The target was the PilT protein domain protein from Sphingobacteriaceae.

Target sequence: MDSKVFLDANFLLDFLLKRKGYDIAFQLLSLAQKRKIKAFTNPSIIQTISFYLQKNFDPTISKVLLLELLKILTIVETDQETILNALNSPIKDIEDAIHYYTVLKHQLDYLITNDIDFLKLDSSLISIKTPTDFLKLFQD

Starting nanobody, numbered sequentially along the chain: EVQLVESGGGLVQAGGSLGLSCSASGLILGASDTGWYRQAPGKQREFVARITIFGETDYADTVKGRFTISRDNAKNTVYLQMNSLKPEDTAVYYCSSRIFFSGEYWGQGTLVTVSS

All structures and binding effects described here were predicted by computation, and none was measured experimentally.

## Mutant 1: F100V+F101I

Following F100V+F101I in CDR3, the nanobody was predicted to bind far more weakly than the starting design, which remained the template, the best design so far. F100 had packed against target F15, L16, L65, E68 and L69, and F101 against target F15, F26, L29, S30, Q33 and I72. The mutant could not be placed reliably. Smaller, branched side chains may have underfilled this largely hydrophobic surface.

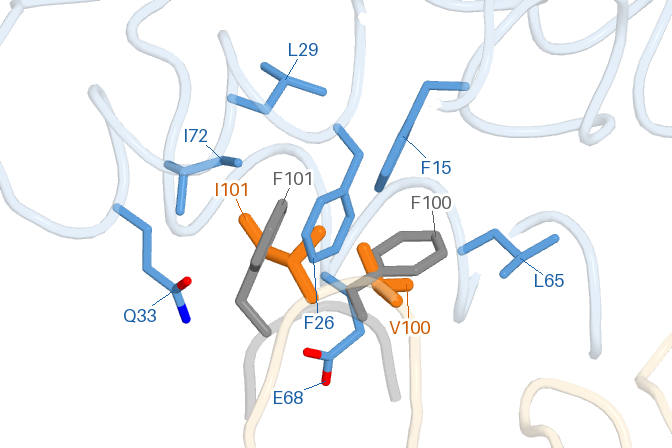
F100V+F101I, with old side chains in gray, new ones in orange, and target F15, F26, L29, Q33, L65, E68 and I72 in blue. Throughout, dashed lines are the polar contacts of just the one model drawn; a bond that most other predictions lack is treated as absent in the text.

## Mutant 2: I28V+I53L

Following I28V+I53L, predicted binding was enhanced, and both mutations entered the template. V28 in CDR1 still touched target V64, and L53 in CDR2 still lay against target F57 and L65. Nearby, binder F54 gained packing with target L16, and binder E56 with target K18. CDR2 may have settled more favorably, although neither mutation could be credited alone.

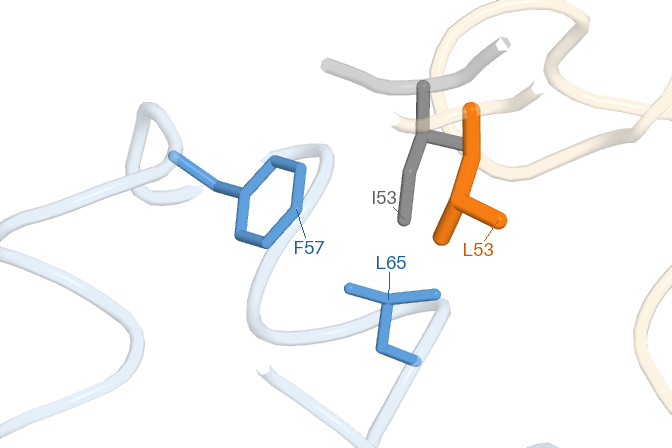
I53L beside target F57 and L65.

## Mutant 3: G30R

Under G30R, modelled binding was worse. The CDR1 glycine had only grazed target I61, whereas arginine lay against both F57 and I61. However, binder V28 and A31 lost their hold on target V64, suggesting that the long side chain was accommodated at its neighbors' expense.

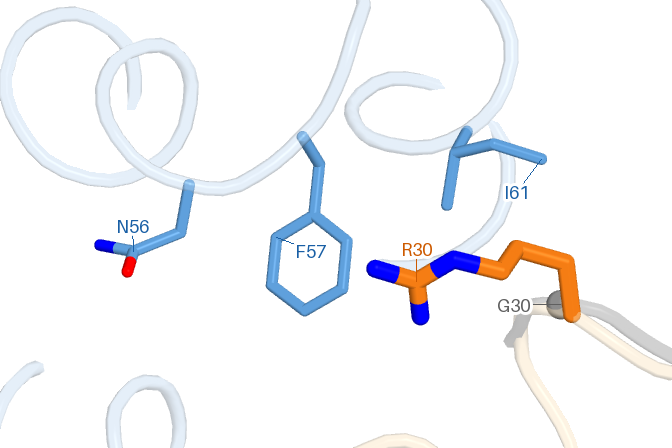
G30R with target N56, F57 and I61.

## Mutant 4: F100L

Introducing F100L brought a decline in predicted binding. Leucine preserved the CDR3 contacts with target F15, L65, E68 and L69 but did not reach L16. Hydrophobicity alone therefore seemed insufficient without the reach and flat face of the phenyl ring.

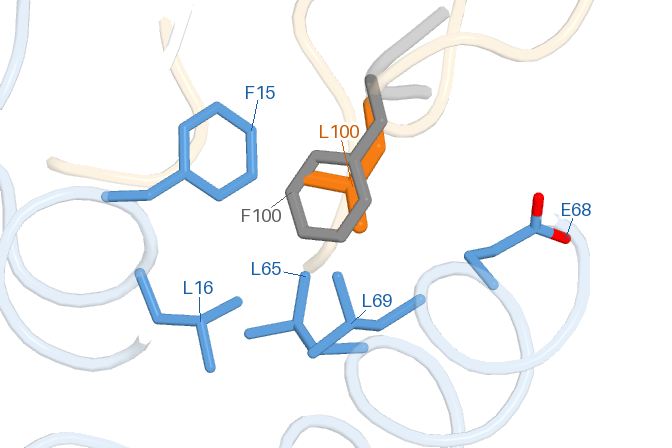
F100L among target F15, L16, L65, E68 and L69.

## Mutant 5: F54V

Computed affinity following F54V increased relative to the template, and the mutation was carried forward. In CDR2, valine kept contact with target L17 and K18 while giving up L16 and F57. Target K18 also changed partners, losing its packing and salt bridge with binder E56 but forming a salt bridge with binder D33 and packing against T52 and L53. This rearrangement may have outweighed the loss of the ring.

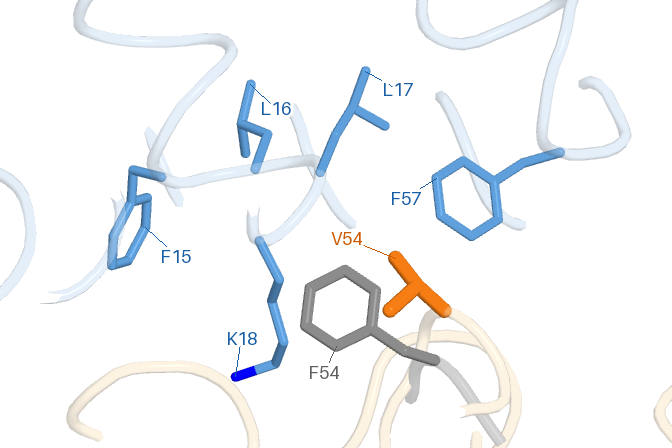
F54V near target F15, L16, L17, K18 and F57.

## Mutant 6: I99V

Following I99V, the nanobody was expected to bind more weakly. Both side chains rested against target E68 from CDR3, so the contacts did not explain the decline.

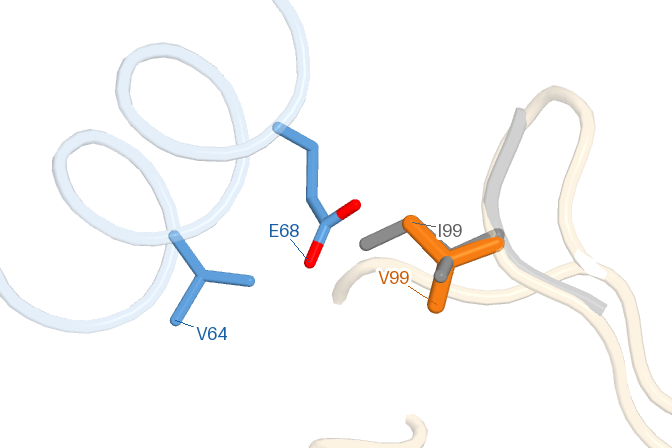
I99V beside target V64 and E68.

## Mutant 7: T52P+F100R

Following T52P+F100R, predicted binding was greatly reduced. Proline in CDR2 lost the threonine's contact with target K18, and the salt bridge from binder D33 to that lysine disappeared. R100 still packed against target F15 and E68, but traded packing with L16 for a hydrogen bond to its backbone and left L65 and L69. New hydrogen bonds from binder S102 to target E68 and K71 did not compensate. A charge probably suited the leucine-rich patch poorly, though proline may also have distorted CDR2.

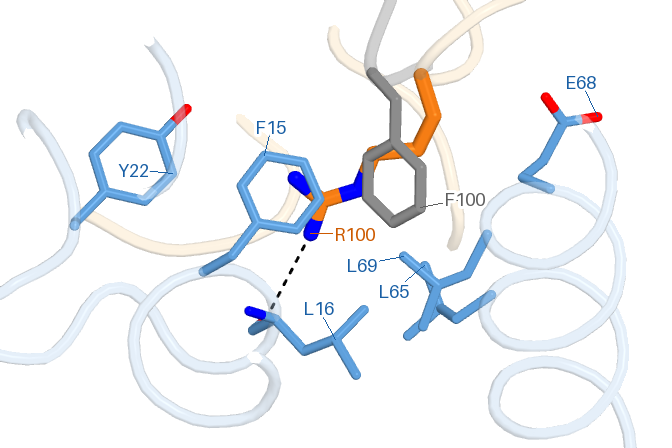
F100R with target F15, L16, Y22, L65, E68 and L69.

## Mutant 8: A31F+V54Q+F100W

Under A31F+V54Q+F100W, computed binding was far worse. In the template, A31 of CDR1 sat against target V64 and L65, V54 against L17 and K18, and F100 in the patch around L65. No dependable complex emerged for the mutant. Larger rings at 31 and 100 might have crowded target L65, but their effects could not be separated from that of the polar glutamine.

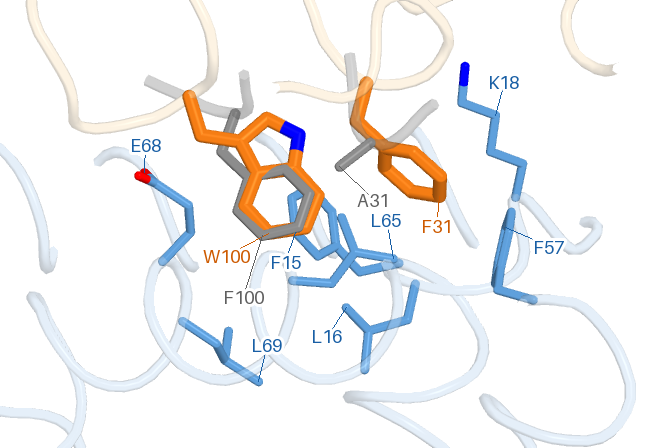
A31F+F100W with target F15, L16, K18, F57, L65, E68 and L69.

## Mutant 9: G30D+T52V+F100H

Introducing G30D+T52V+F100H produced a steep decline in predicted binding. G30 had brushed target F57 and I61, T52 had contacted target K18, and F100 had occupied its leucine-rich patch. The mutant's placement was too uncertain to assign new contacts. Either a charged aspartate or a smaller, more polar histidine ring could have been costly beside these nonpolar residues, and a role for valine was not excluded.

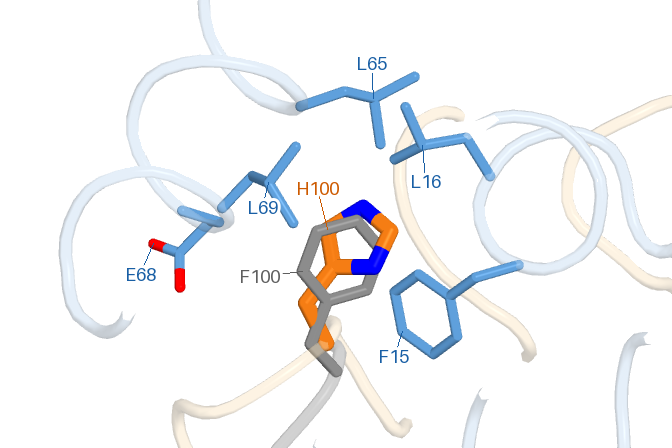
F100H among target F15, L16, L65, E68 and L69.

## Mutant 10: V54W+D58T+G103P

Predicted affinity following V54W+D58T+G103P increased, and this mutant became the template. W54 retained the valine's contacts with target L17 and K18, added L16 and Y22, and hydrogen bonded to the L16 backbone. Target K18 returned to its salt bridge with binder E56, leaving D33, T52 and L53. The indole, which combines a broad face with a hydrogen-bond donor, plausibly suited this site. Neither position 58 in CDR2 nor 103 in CDR3 made persistent target contact before or after, but indirect contributions remained possible.

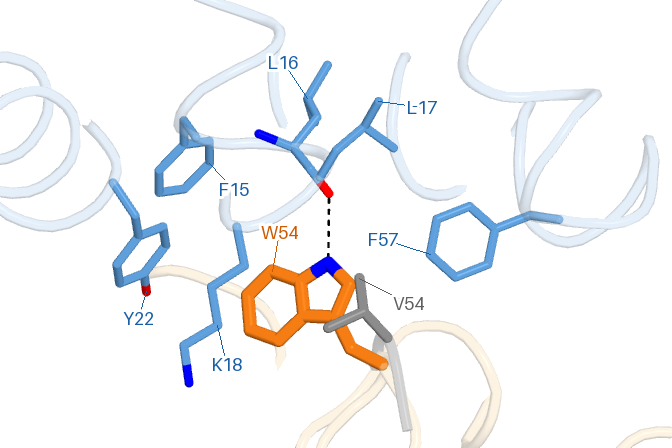
V54W with target F15, L16, L17, K18, Y22 and F57.

## Mutant 11: L53A+I99A

Following L53A+I99A, the nanobody was predicted to bind much more weakly. A53 lost target L65 and only skimmed F57, while A99 still met target E68. Binder W54 lost packing with target L16 and L17, and F100 with L16. Added CDR3 contacts, including hydrogen bonds to target E68, did not make up the deficit. The larger aliphatic side chains may thus have helped to position their aromatic neighbors.

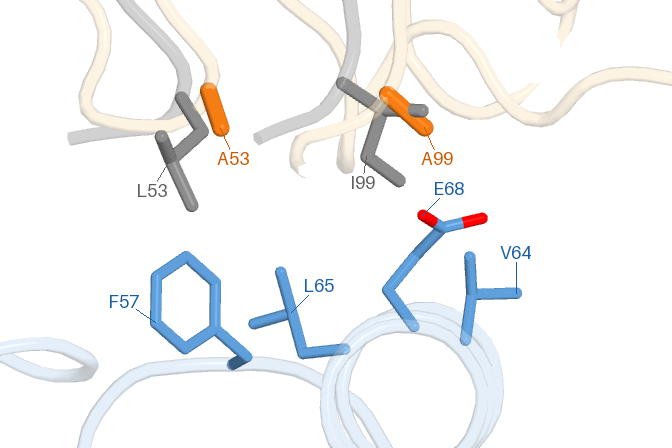
L53A+I99A beside target F57, V64, L65 and E68.

## Mutant 12: F101I

Following F101I, modelled binding was sharply reduced. Isoleucine maintained the CDR3 contacts with target F26, L29, S30, Q33 and I72 but lost F15, and binder framework residue N73 parted from target I61. So large an effect from a single mutation suggested that ring-to-ring packing with target F15 helped anchor the interface.

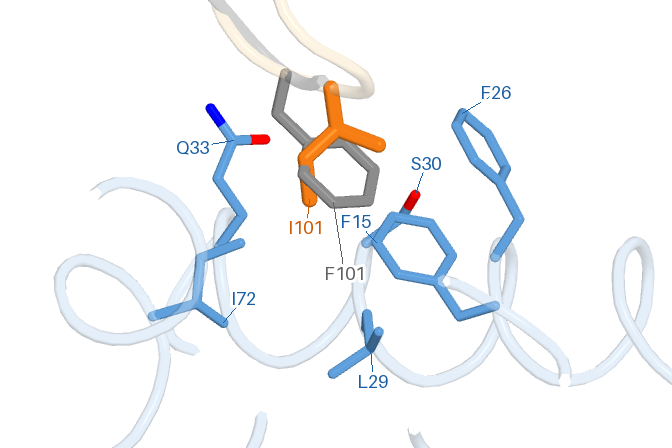
F101I among target F15, F26, L29, S30, Q33 and I72.

## Mutant 13: A31S+E56T+F100V

Under A31S+E56T+F100V, predicted binding was much worse. The more polar S31 kept target V64 but lost L65, and the neutral T56 in CDR2 forfeited both packing and the salt bridge with target K18. V100 held only target F15, relinquishing L16, L65 and E68. Every CDR lost contacts, so the cost could not be assigned to one mutation.

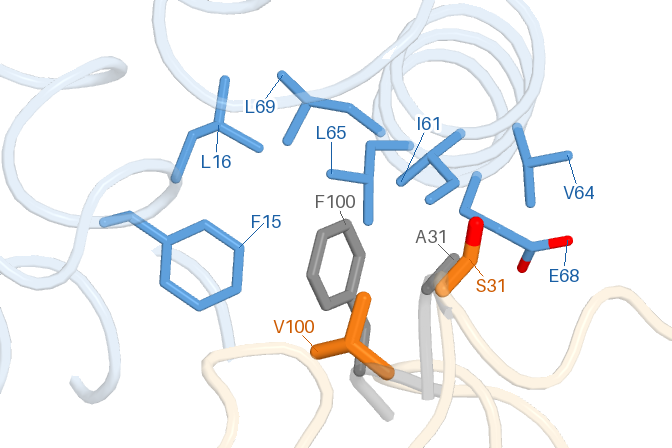
A31S+F100V with target F15, L16, I61, V64, L65, E68 and L69.

## Mutant 14: F100Y

Introducing F100Y led to a decline in computed binding. Tyrosine kept target F15, L65 and E68, gained L69 and hydrogen bonded to the L65 backbone, yet lost L16, as leucine had. Accommodating the hydroxyl may have drawn the ring out of its preferred position.

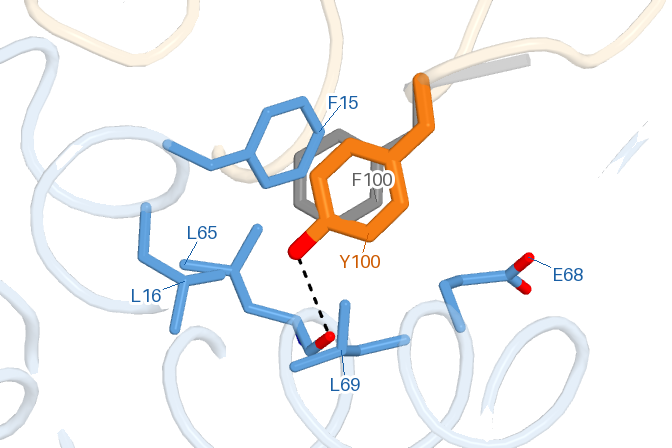
F100Y among target F15, L16, L65, E68 and L69.

## Mutant 15: G30A+F101K

Expected affinity following G30A+F101K fell far below that of the template. G30 had lightly touched target I61, and F101 had occupied the site lined by target F15, F26, L29 and I72. The mutant yielded no trustworthy binding geometry. Placing a charged lysine in that nonpolar site seemed the likelier cause, although G30A was not tested alone.

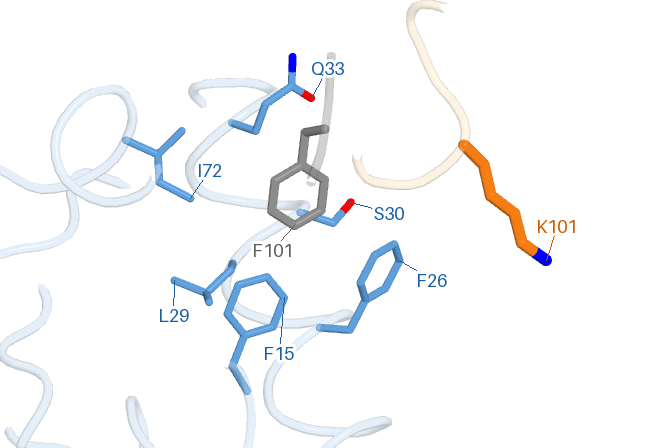
F101K laid onto the template's pose, with target F15, F26, L29, S30, Q33 and I72.

## Mutant 16: I99R+F101Y

Following I99R+F101Y, the nanobody was predicted to bind more weakly. Like isoleucine, R99 packed against target E68, but it formed no salt bridge despite the opposite charges. Y101 preserved the phenylalanine's contacts and added hydrogen bonds to the backbone of target F26 and S30. The contacts left the decline unexplained, though removing either polar group from water may have carried a cost.

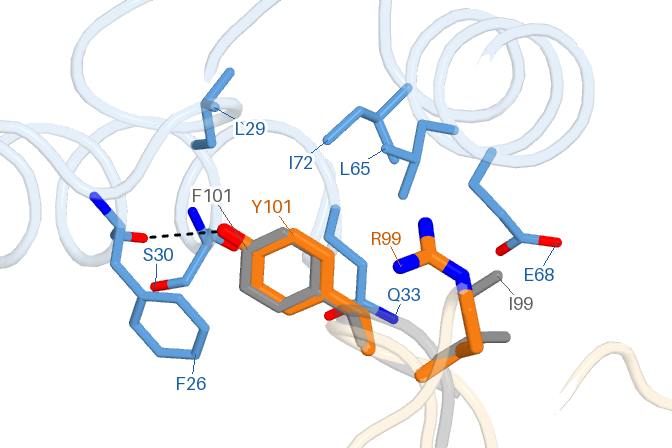
I99R+F101Y with target F26, L29, S30, Q33, L65, E68 and I72.

## The final design and the target's preferences

The best design carried I28V+I53L+F54W+D58T+G103P and was predicted, with a confidently modelled interface, to bind far better than the starting nanobody.

Final sequence: EVQLVESGGGLVQAGGSLGLSCSASGLVLGASDTGWYRQAPGKQREFVARITLWGETTYADTVKGRFTISRDNAKNTVYLQMNSLKPEDTAVYYCSSRIFFSPEYWGQGTLVTVSS

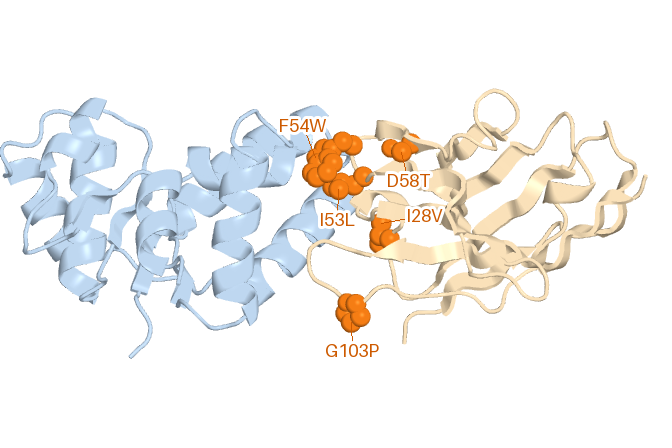
The final complex, with the target in pale blue, the binder in pale orange and side chains that differ from the start as orange spheres.

The predictions favored phenylalanine at binder positions 100 and 101, covering the hydrophobic helical surface around target F15. Around this core they favored isoleucine at 99 against target E68, leucine at 53 against target F57 and L65, and small nonpolar residues at 28 and 31 against target V64, with glycine retained at 30. Position 54 was more adaptable: valine improved on phenylalanine, and the tryptophan-bearing design did better still, each with an acidic binder residue paired to target K18.

The predictions disfavored trimming 99, alone or with 53, and adding a bulky, charged residue at 30. Above all, they argued against replacing either CDR3 phenylalanine, since every mutant that did so fared worse, even when it gained hydrogen bonds.